Client: The target is a nuclear transport factor 2 family protein from Actinomycetota.

Target sequence: MSTDQPETIQERNKQIVARYWEALYSHDWDEIASFFTATANYVDTGLGETLGGAHGPDEIVARLYLGLDPVQEHNHVEGRMIAEDHFVVTEHAEEWVFHTGERVVHPFTSVMELTDDGLIQRWWDYSNLPNLTDNAPQWWLEHIAAGWRE

Starting binder sequence: STQKFIGLGFAKTLKSYQKNNVPASWAEQYLKEAQDFRQSLKNSKDEKLKAAVDQSIKEAKVLVKKNKAQDAAQ

Folding the sequences together gives this model.
Amino acid sequence: MSTDQPETIQERNKQIVARYWEALYSHDWDEIASFFTATANYVDTGLGETLGGAHGPDEIVARLYLGLDPVQEHNHVEGRMIAEDHFVVTEHAEEWVFHTGERVVHPFTSVMELTDDGLIQRWWDYSNLPNLTDNAPQWWLEHIAAGWRE
Amino acid sequence: STQKFIGLGFAKTLKSYQKNNVPASWAEQYLKEAQDFRQSLKNSKDEKLKAAVDQSIKEAKVLVKKNKAQDAAQ
Repeated sequence: MSTDQPETIQERNKQIVARYWEALYSHDWDEIASFFTATANYVDTGLGETLGGAHGPDEIVARLYLGLDPVQEHNHVEGRMIAEDHFVVTEHAEEWVFHTGERVVHPFTSVMELTDDGLIQRWWDYSNLPNLTDNAPQWWLEHIAAGWRE
Repeated sequence: STQKFIGLGFAKTLKSYQKNNVPASWAEQYLKEAQDFRQSLKNSKDEKLKAAVDQSIKEAKVLVKKNKAQDAAQ
């Protein structure tokens, strides 16, 4: 039941980020793009700011699509979400299932900064990258390399 | 291998940065990270990978210099 009282900025931001995860793991690419400011910065910190970075919705979506399009299943393992002011931290995991038989459960932490208008301005993922890259199939790594920043 | 994957990432990113005339600060971050990666390969026997990363670093230094001059002119 809705109330007429304004939700806190923290509660609003957690709800936005929860909707974002739902869009991401549904692979709804147009909806995913709509969450970001024009200058938003994504980083996969396991690769560093240069190799792991994407700027703006188009680059972010292109990077996500490159990695996720060939994956048989990409399932969210929901966890905990904490918010303070404009920051939301999600401690969660994801399951990767490849058509060649490999299965990887990959824990990671996502730190996001949202604007006053509720758009994601910064999204950095922290993880033990070898947990994914050492257990994913070689063909997937080659696929990424072939399309990297194309 | 993971090292070859990373080396290809640096090469592809450099081409993108050269084409898109990125801010000098992006080129500087690239250079720092590429140099760190090269150091991690110091004991690697993969001479082709080391040479490719050395080439990426050489070109990144040129890009940093070029893009610093361009940023200062704006």

Consultant: All structures and binding effects here are computed, not measured.

Client: In the binder's first helix, Ser16 rests against target Arg149. What does Ser16Asp do?

Consultant: The predicted effect is positive, and this design becomes the parent sequence. Asp16 contacts target Arg149 and Glu150, while binder Thr2 gains contact with target Thr133. A short polar side chain probably suits this charged spot, though the contacts leave the role of its charge unclear.

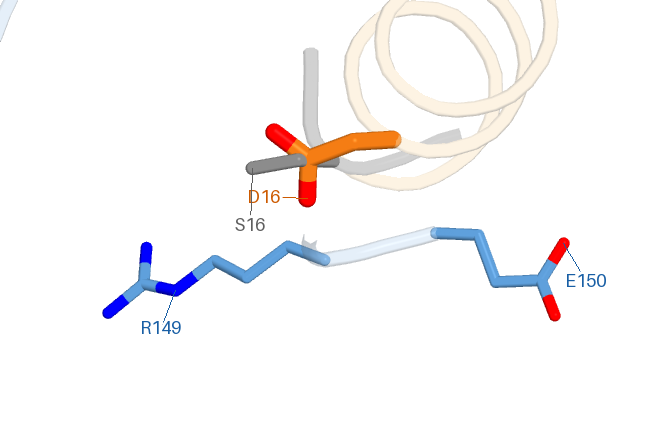
Ser16Asp beside target Arg149 and Glu150, with the old side chain gray, the new one orange and target residues blue. Throughout, dashed lines are the polar contacts of just the one model drawn; the description keeps to bonds found in a majority of the models.

Client: Glu33, in the binder's second helix, touches target Gly48 and hydrogen-bonds to the Glu49 backbone and to Thr50, despite Glu49's like charge. What about Glu33Lys?

Consultant: The predicted effect is strongly negative, with no reliable placement of the binder. Lysine cannot accept those hydrogen bonds, which probably matter more than relieving charge repulsion.

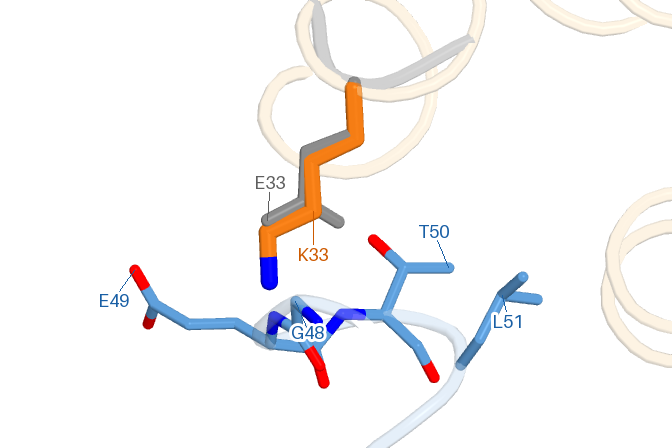
Glu33Lys overlaid on the parent's pose, near target Gly48, Glu49 and Thr50.

Client: And Thr13Asp/Lys19Val? Binder Thr13 grazes target Thr50, Leu51 and Arg149, and Lys19 grazes target Glu150.

Consultant: The pair has a large negative predicted effect, and the binding mode becomes uncertain. Such light contacts explain little. A charge beside target Leu51 or a lost attraction to Glu150 could contribute.

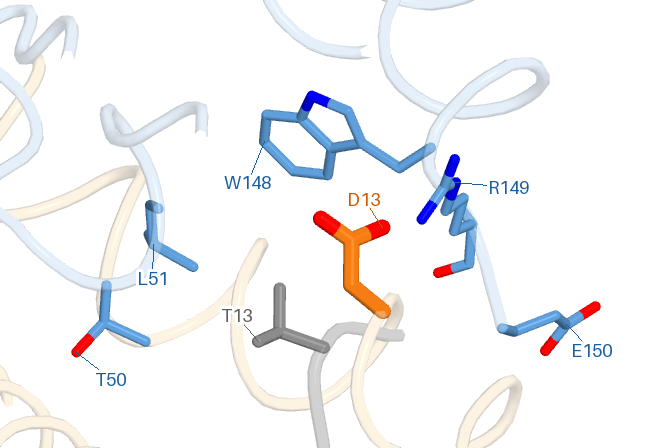
Thr13Asp overlaid on the parent's pose, near target Thr50, Leu51 and Arg149.

Client: Binder Phe10 lies against target Leu51. How does Phe10His fare?

Consultant: Its predicted effect is sharply negative, leaving no dependable pose. Histidine is smaller and more polar, so it likely covers the hydrophobic leucine poorly.

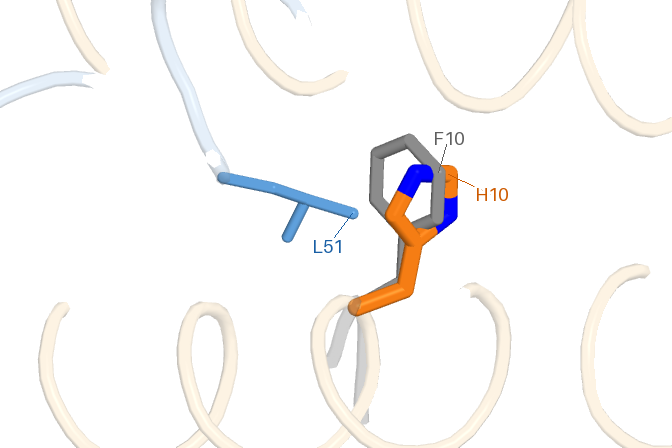
Phe10His overlaid on the parent's pose, beside target Leu51.

Client: Take Ile6Tyr/Lys12Met. Binder Ile6 brushes target Leu47 and Leu51. Lys12 hydrogen-bonds to the backbone of target Ala145 and Ala146 and touches Trp148 and Glu150.

Consultant: The predicted effect is very negative, and no convincing complex emerges. Tyrosine may crowd the leucines, and methionine cannot donate lysine's hydrogen bonds. Either could be responsible.

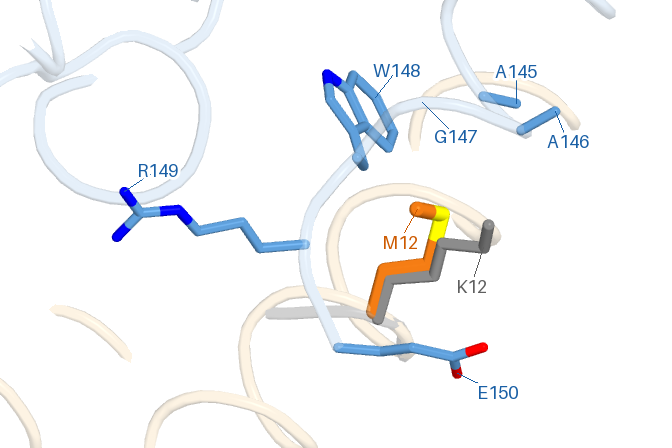
Lys12Met overlaid on the parent's pose, near target Ala145, Ala146, Trp148 and Glu150.

Client: What if those Lys12 contacts are altered by Lys12Ser alone?

Consultant: The predicted effect is neutral, so the parent sequence stays. Ser12 hydrogen-bonds to the backbone of target Ala145 and Trp148. Binder Thr2 and Phe5 gain contacts around target Pro130, Thr133 and Asp134, while binder Glu33 leaves target Gly48. A hydrogen-bond donor may matter more here than length or charge.

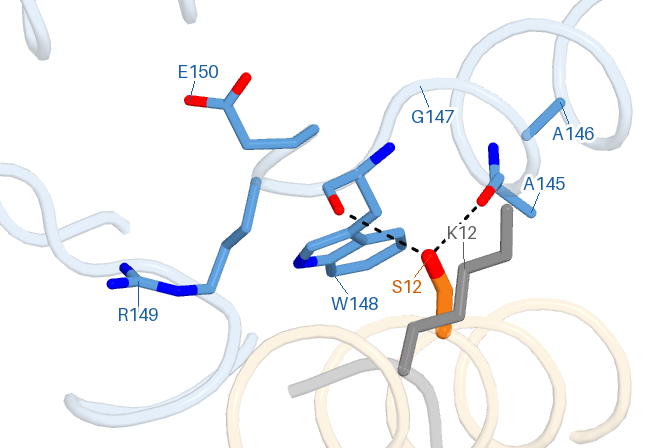
Lys12Ser near target Ala145, Ala146 and Trp148.

Client: Back to binder Glu33 and its hydrogen bonds with target Glu49 and Thr50. What does Glu33Ile do?

Consultant: It has a strongly negative predicted effect, and the binder's position is unresolved. Isoleucine removes the like charge but presumably leaves the loop's polar groups without a partner.

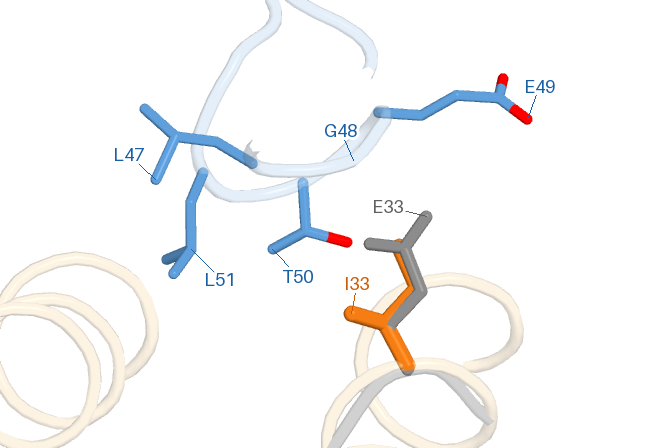
Glu33Ile overlaid on the parent's pose, near target Gly48, Glu49 and Thr50.

Client: Consider Phe5Arg/Tyr30Leu. Binder Phe5 nestles against target Leu141, Ile144 and Trp148. Tyr30 leans on target Thr50, with a backbone hydrogen bond.

Consultant: Together their predicted effect is heavily negative, with no trustworthy pose. Arginine brings charge into a hydrophobic patch, and leucine lacks tyrosine's broad ring. Both are plausible causes.

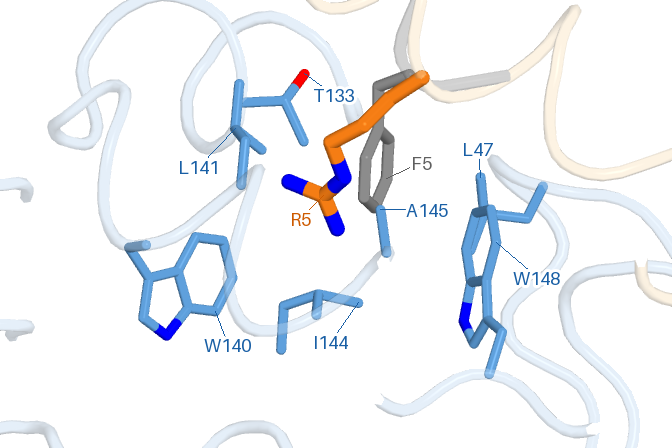
Phe5Arg overlaid on the parent's pose, near target Leu141, Ile144 and Trp148.

Client: And Tyr30Met alone, at that contact with target Thr50?

Consultant: Here too the predicted effect is large and negative, and the complex is poorly defined. Flexible methionine probably cannot reproduce the way tyrosine's ring sits against the threonine.

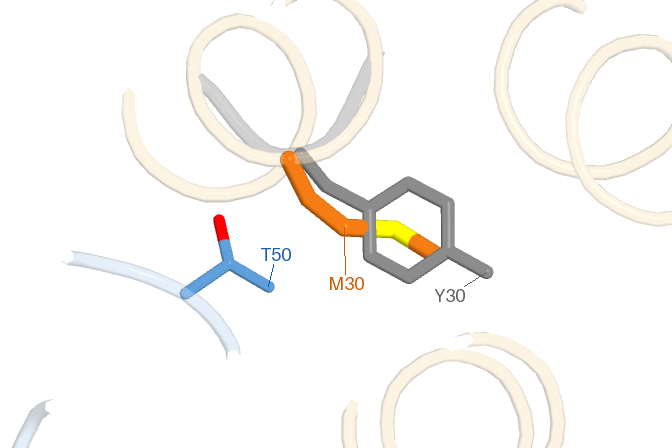
Tyr30Met overlaid on the parent's pose, beside target Thr50.

Client: What about Ile6Asp/Tyr30Glu, replacing the light touch on target Leu47 and Leu51 and the ring against target Thr50?

Consultant: The prediction is a strongly negative effect, without a settled pose. Acids probably suit neither the leucines nor a loop carrying target Glu49, though losing binder Tyr30 might be enough by itself.

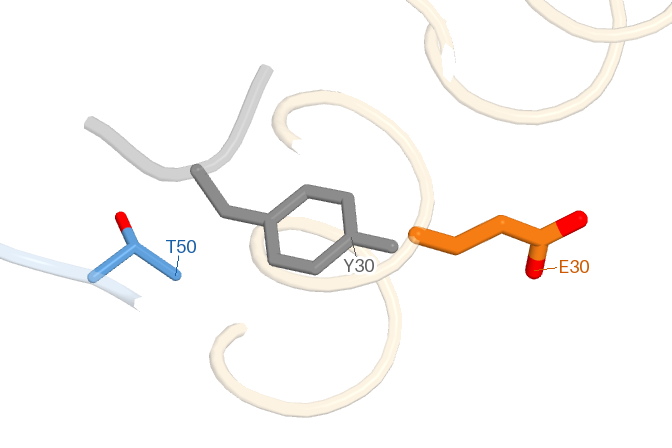
Tyr30Glu overlaid on the parent's pose, beside target Thr50.

Client: Binder Asp16 touches target Arg149 and Glu150. How does Asp16Phe compare?

Consultant: The predicted effect is markedly negative, and the binder cannot be placed reliably. A bulky hydrophobic ring likely fits badly beside these charged residues.

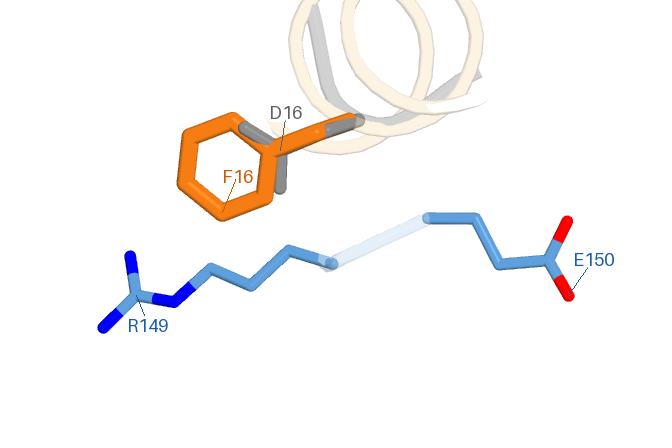
Asp16Phe overlaid on the parent's pose, near target Arg149 and Glu150.

Client: Glu33Ala shortens the side chain that hydrogen-bonds to target Glu49 and Thr50. What happens?

Consultant: A large negative effect is predicted, again with an uncertain pose. Alanine is unlikely to clash, so the loss of the carboxylate's hydrogen bonds best explains the lysine, isoleucine and alanine results together.

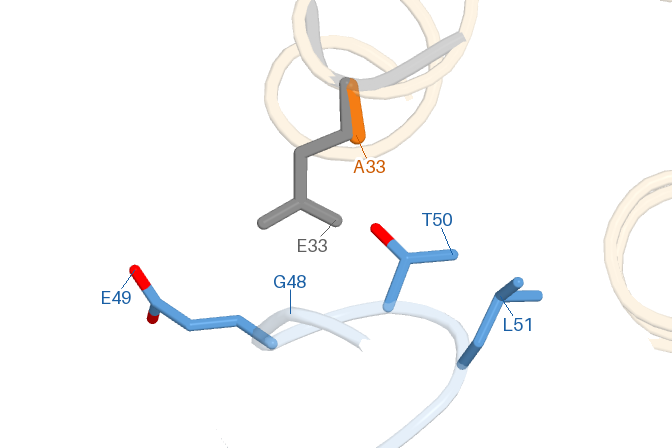
Glu33Ala overlaid on the parent's pose, near target Gly48, Glu49 and Thr50.

Client: Binder Thr2 hydrogen-bonds to target Thr133 and Asp134. What does Thr2Ser do?

Consultant: The predicted effect is negligible, and the parent sequence stands. Ser2 makes no lasting target contact. Binder Thr13 gains a hydrogen bond to target Arg149, and Asp16 nears the like-charged target Glu59. Binder Phe5 and Tyr17 lose contact with target Trp148 and Thr50, respectively. Thr2's bonds appear dispensable.

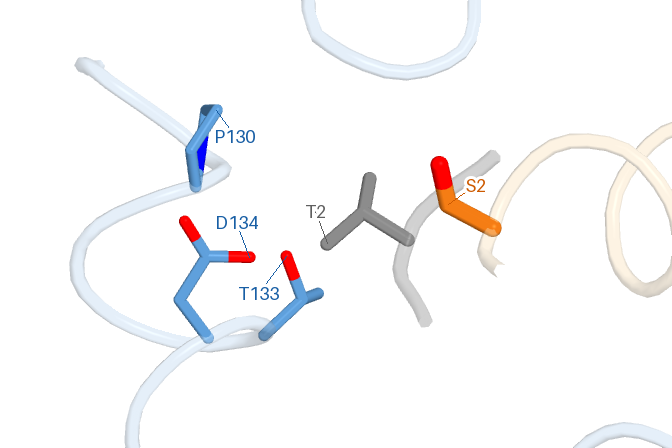
Thr2Ser near target Pro130, Thr133 and Asp134.

Client: How about Trp26Asp/Gln29Arg, in the second helix? Binder Trp26 touches target His55, and Gln29 hydrogen-bonds to target Glu49.

Consultant: This design has a positive predicted effect and becomes the parent sequence. Asp26 has no persistent target contact, and Arg29 rests against Glu49. Binder Thr2 gains a backbone hydrogen bond with target Asp134, while Lys12 loses contact with target Trp148. Arginine may complement the acidic loop, but neither mutation can be credited alone.

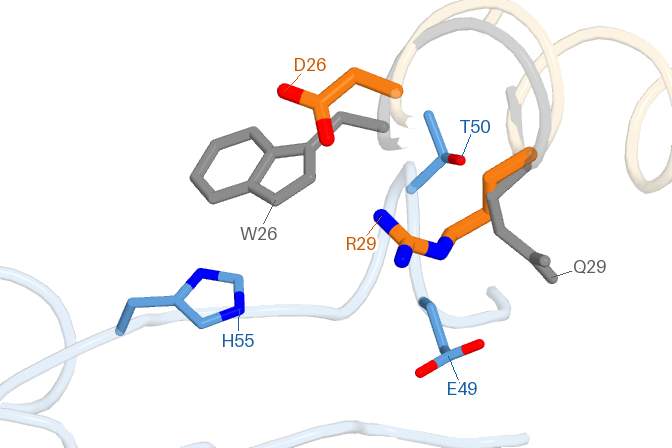
Trp26Asp/Gln29Arg near target Glu49, Thr50 and His55.

Client: Binder Lys12 now hydrogen-bonds to the target Ala145 backbone, and Tyr30 still meets target Thr50. What about Lys12Tyr/Tyr30His?

Consultant: The predicted effect is strongly negative. Tyr12 lies against target Ala145 and Ala146 without the hydrogen bond, and His30 only skims Thr50. Either loss could matter, and the latter fits the other Tyr30 replacements.

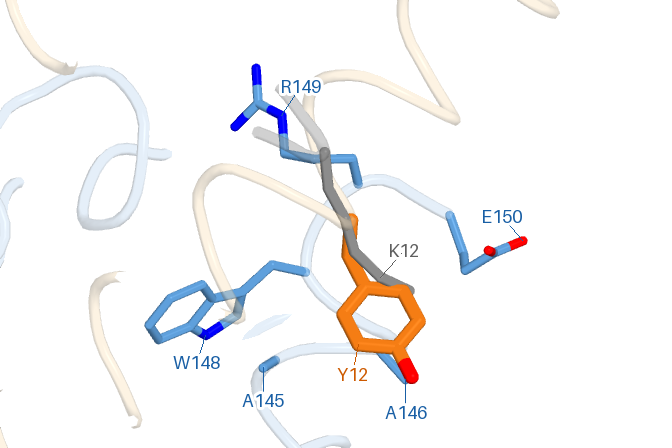
Lys12Tyr near target Ala145, Ala146 and Trp148.

Client: Asp16Asn removes the charge next to target Arg149 and Glu150. What is the result?

Consultant: The predicted effect is neutral, so Asp16 stays. Asn16 hydrogen-bonds to the Arg149 backbone. Binder Lys12 regains target Trp148, and Glu33 loses its side-on contact with target Glu49. A small uncharged polar residue seems to serve as well.

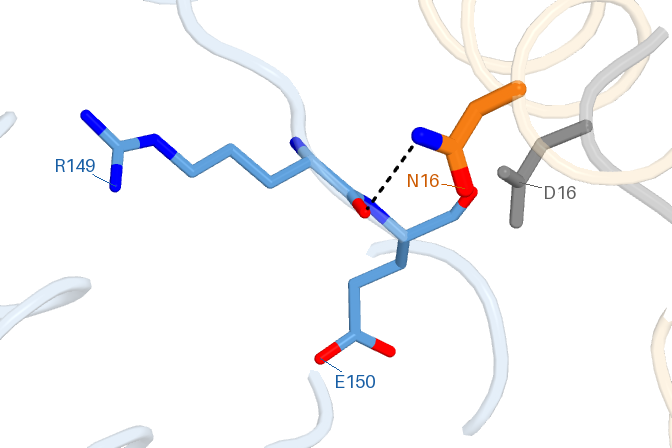
Asp16Asn near target Arg149 and Glu150.

Client: And Asp16Ser, restoring the starting residue beside the same target pair?

Consultant: Essentially no effect is predicted, and the parent sequence is kept. Ser16 only brushes target Arg149, binder Thr13 gains contact with that arginine, and Glu33 eases away from target Glu49. Aspartate's earlier advantage does not recur, so it may depend on the surrounding sequence.

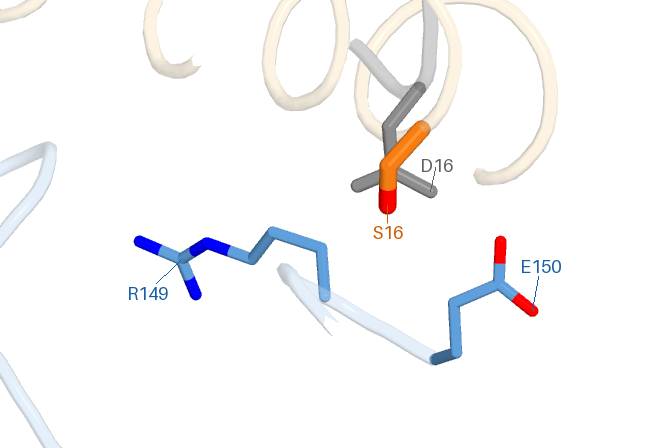
Asp16Ser near target Arg149 and Glu150.

Client: Gly9, in the binder's first helix, hardly reaches target Leu51 and Trp148. What does Gly9Leu do?

Consultant: The predicted effect is positive, and the mutation is kept. Leu9 fits against target Leu47, Leu51, Ala145 and Trp148. Binder Phe5 gives up target Trp148, but Lys12 touches it, and Thr13 hydrogen-bonds to it and meets target Leu51. Leucine probably fills a hydrophobic gap and may also steady the helix.

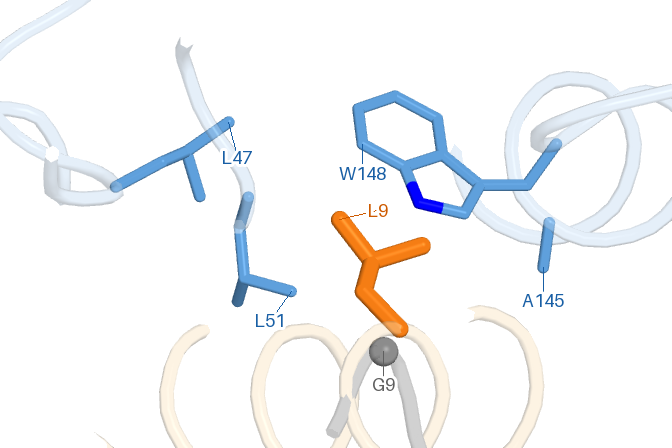
Gly9Leu among target Leu47, Leu51, Ala145 and Trp148.

Client: Which design is best overall?

Consultant: The one carrying Gly9Leu/Ser16Asp/Trp26Asp/Gln29Arg. Its predicted effect relative to the start is strongly positive, and its interface is modelled with confidence.

Final binder sequence: STQKFIGLLFAKTLKDYQKNNVPASDAERYLKEAQDFRQSLKNSKDEKLKAAVDQSIKEAKVLVKKNKAQDAAQ

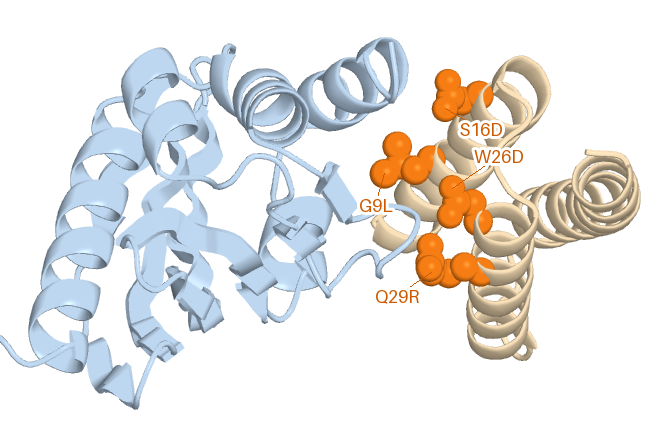
The final complex, with the target pale blue, the binder pale orange and side chains that differ from the start as orange spheres.

Client: What does this target want from a binder?

Consultant: The predictions favor a hydrophobic face on the first helix. Binder Leu9 and Phe10 cover target Leu51, with Leu9 also reaching Leu47, Ala145 and Trp148. Binder Phe5 meets target Leu141 and Ile144, although its importance is never isolated.

On the second helix, they favor Glu33 for hydrogen bonding to target Thr50, and Tyr30 resting against that same residue. Asp26 and Arg29 are favored as a pair.

Near the target's C-terminus, they favor polar groups: a donor such as lysine or serine at binder position 12, and a small residue such as aspartate, asparagine or serine at 16. In the final model, binder Lys12 and Asp16 form salt bridges with target Glu150 and Arg149, respectively, though neither charge appears essential.

The predictions argue against replacing binder Glu33 or Tyr30, making position 10 more polar, or putting a bulky hydrophobe at 16. Charges at binder positions 5, 6 and 13 also look risky, but that evidence comes only from paired mutations.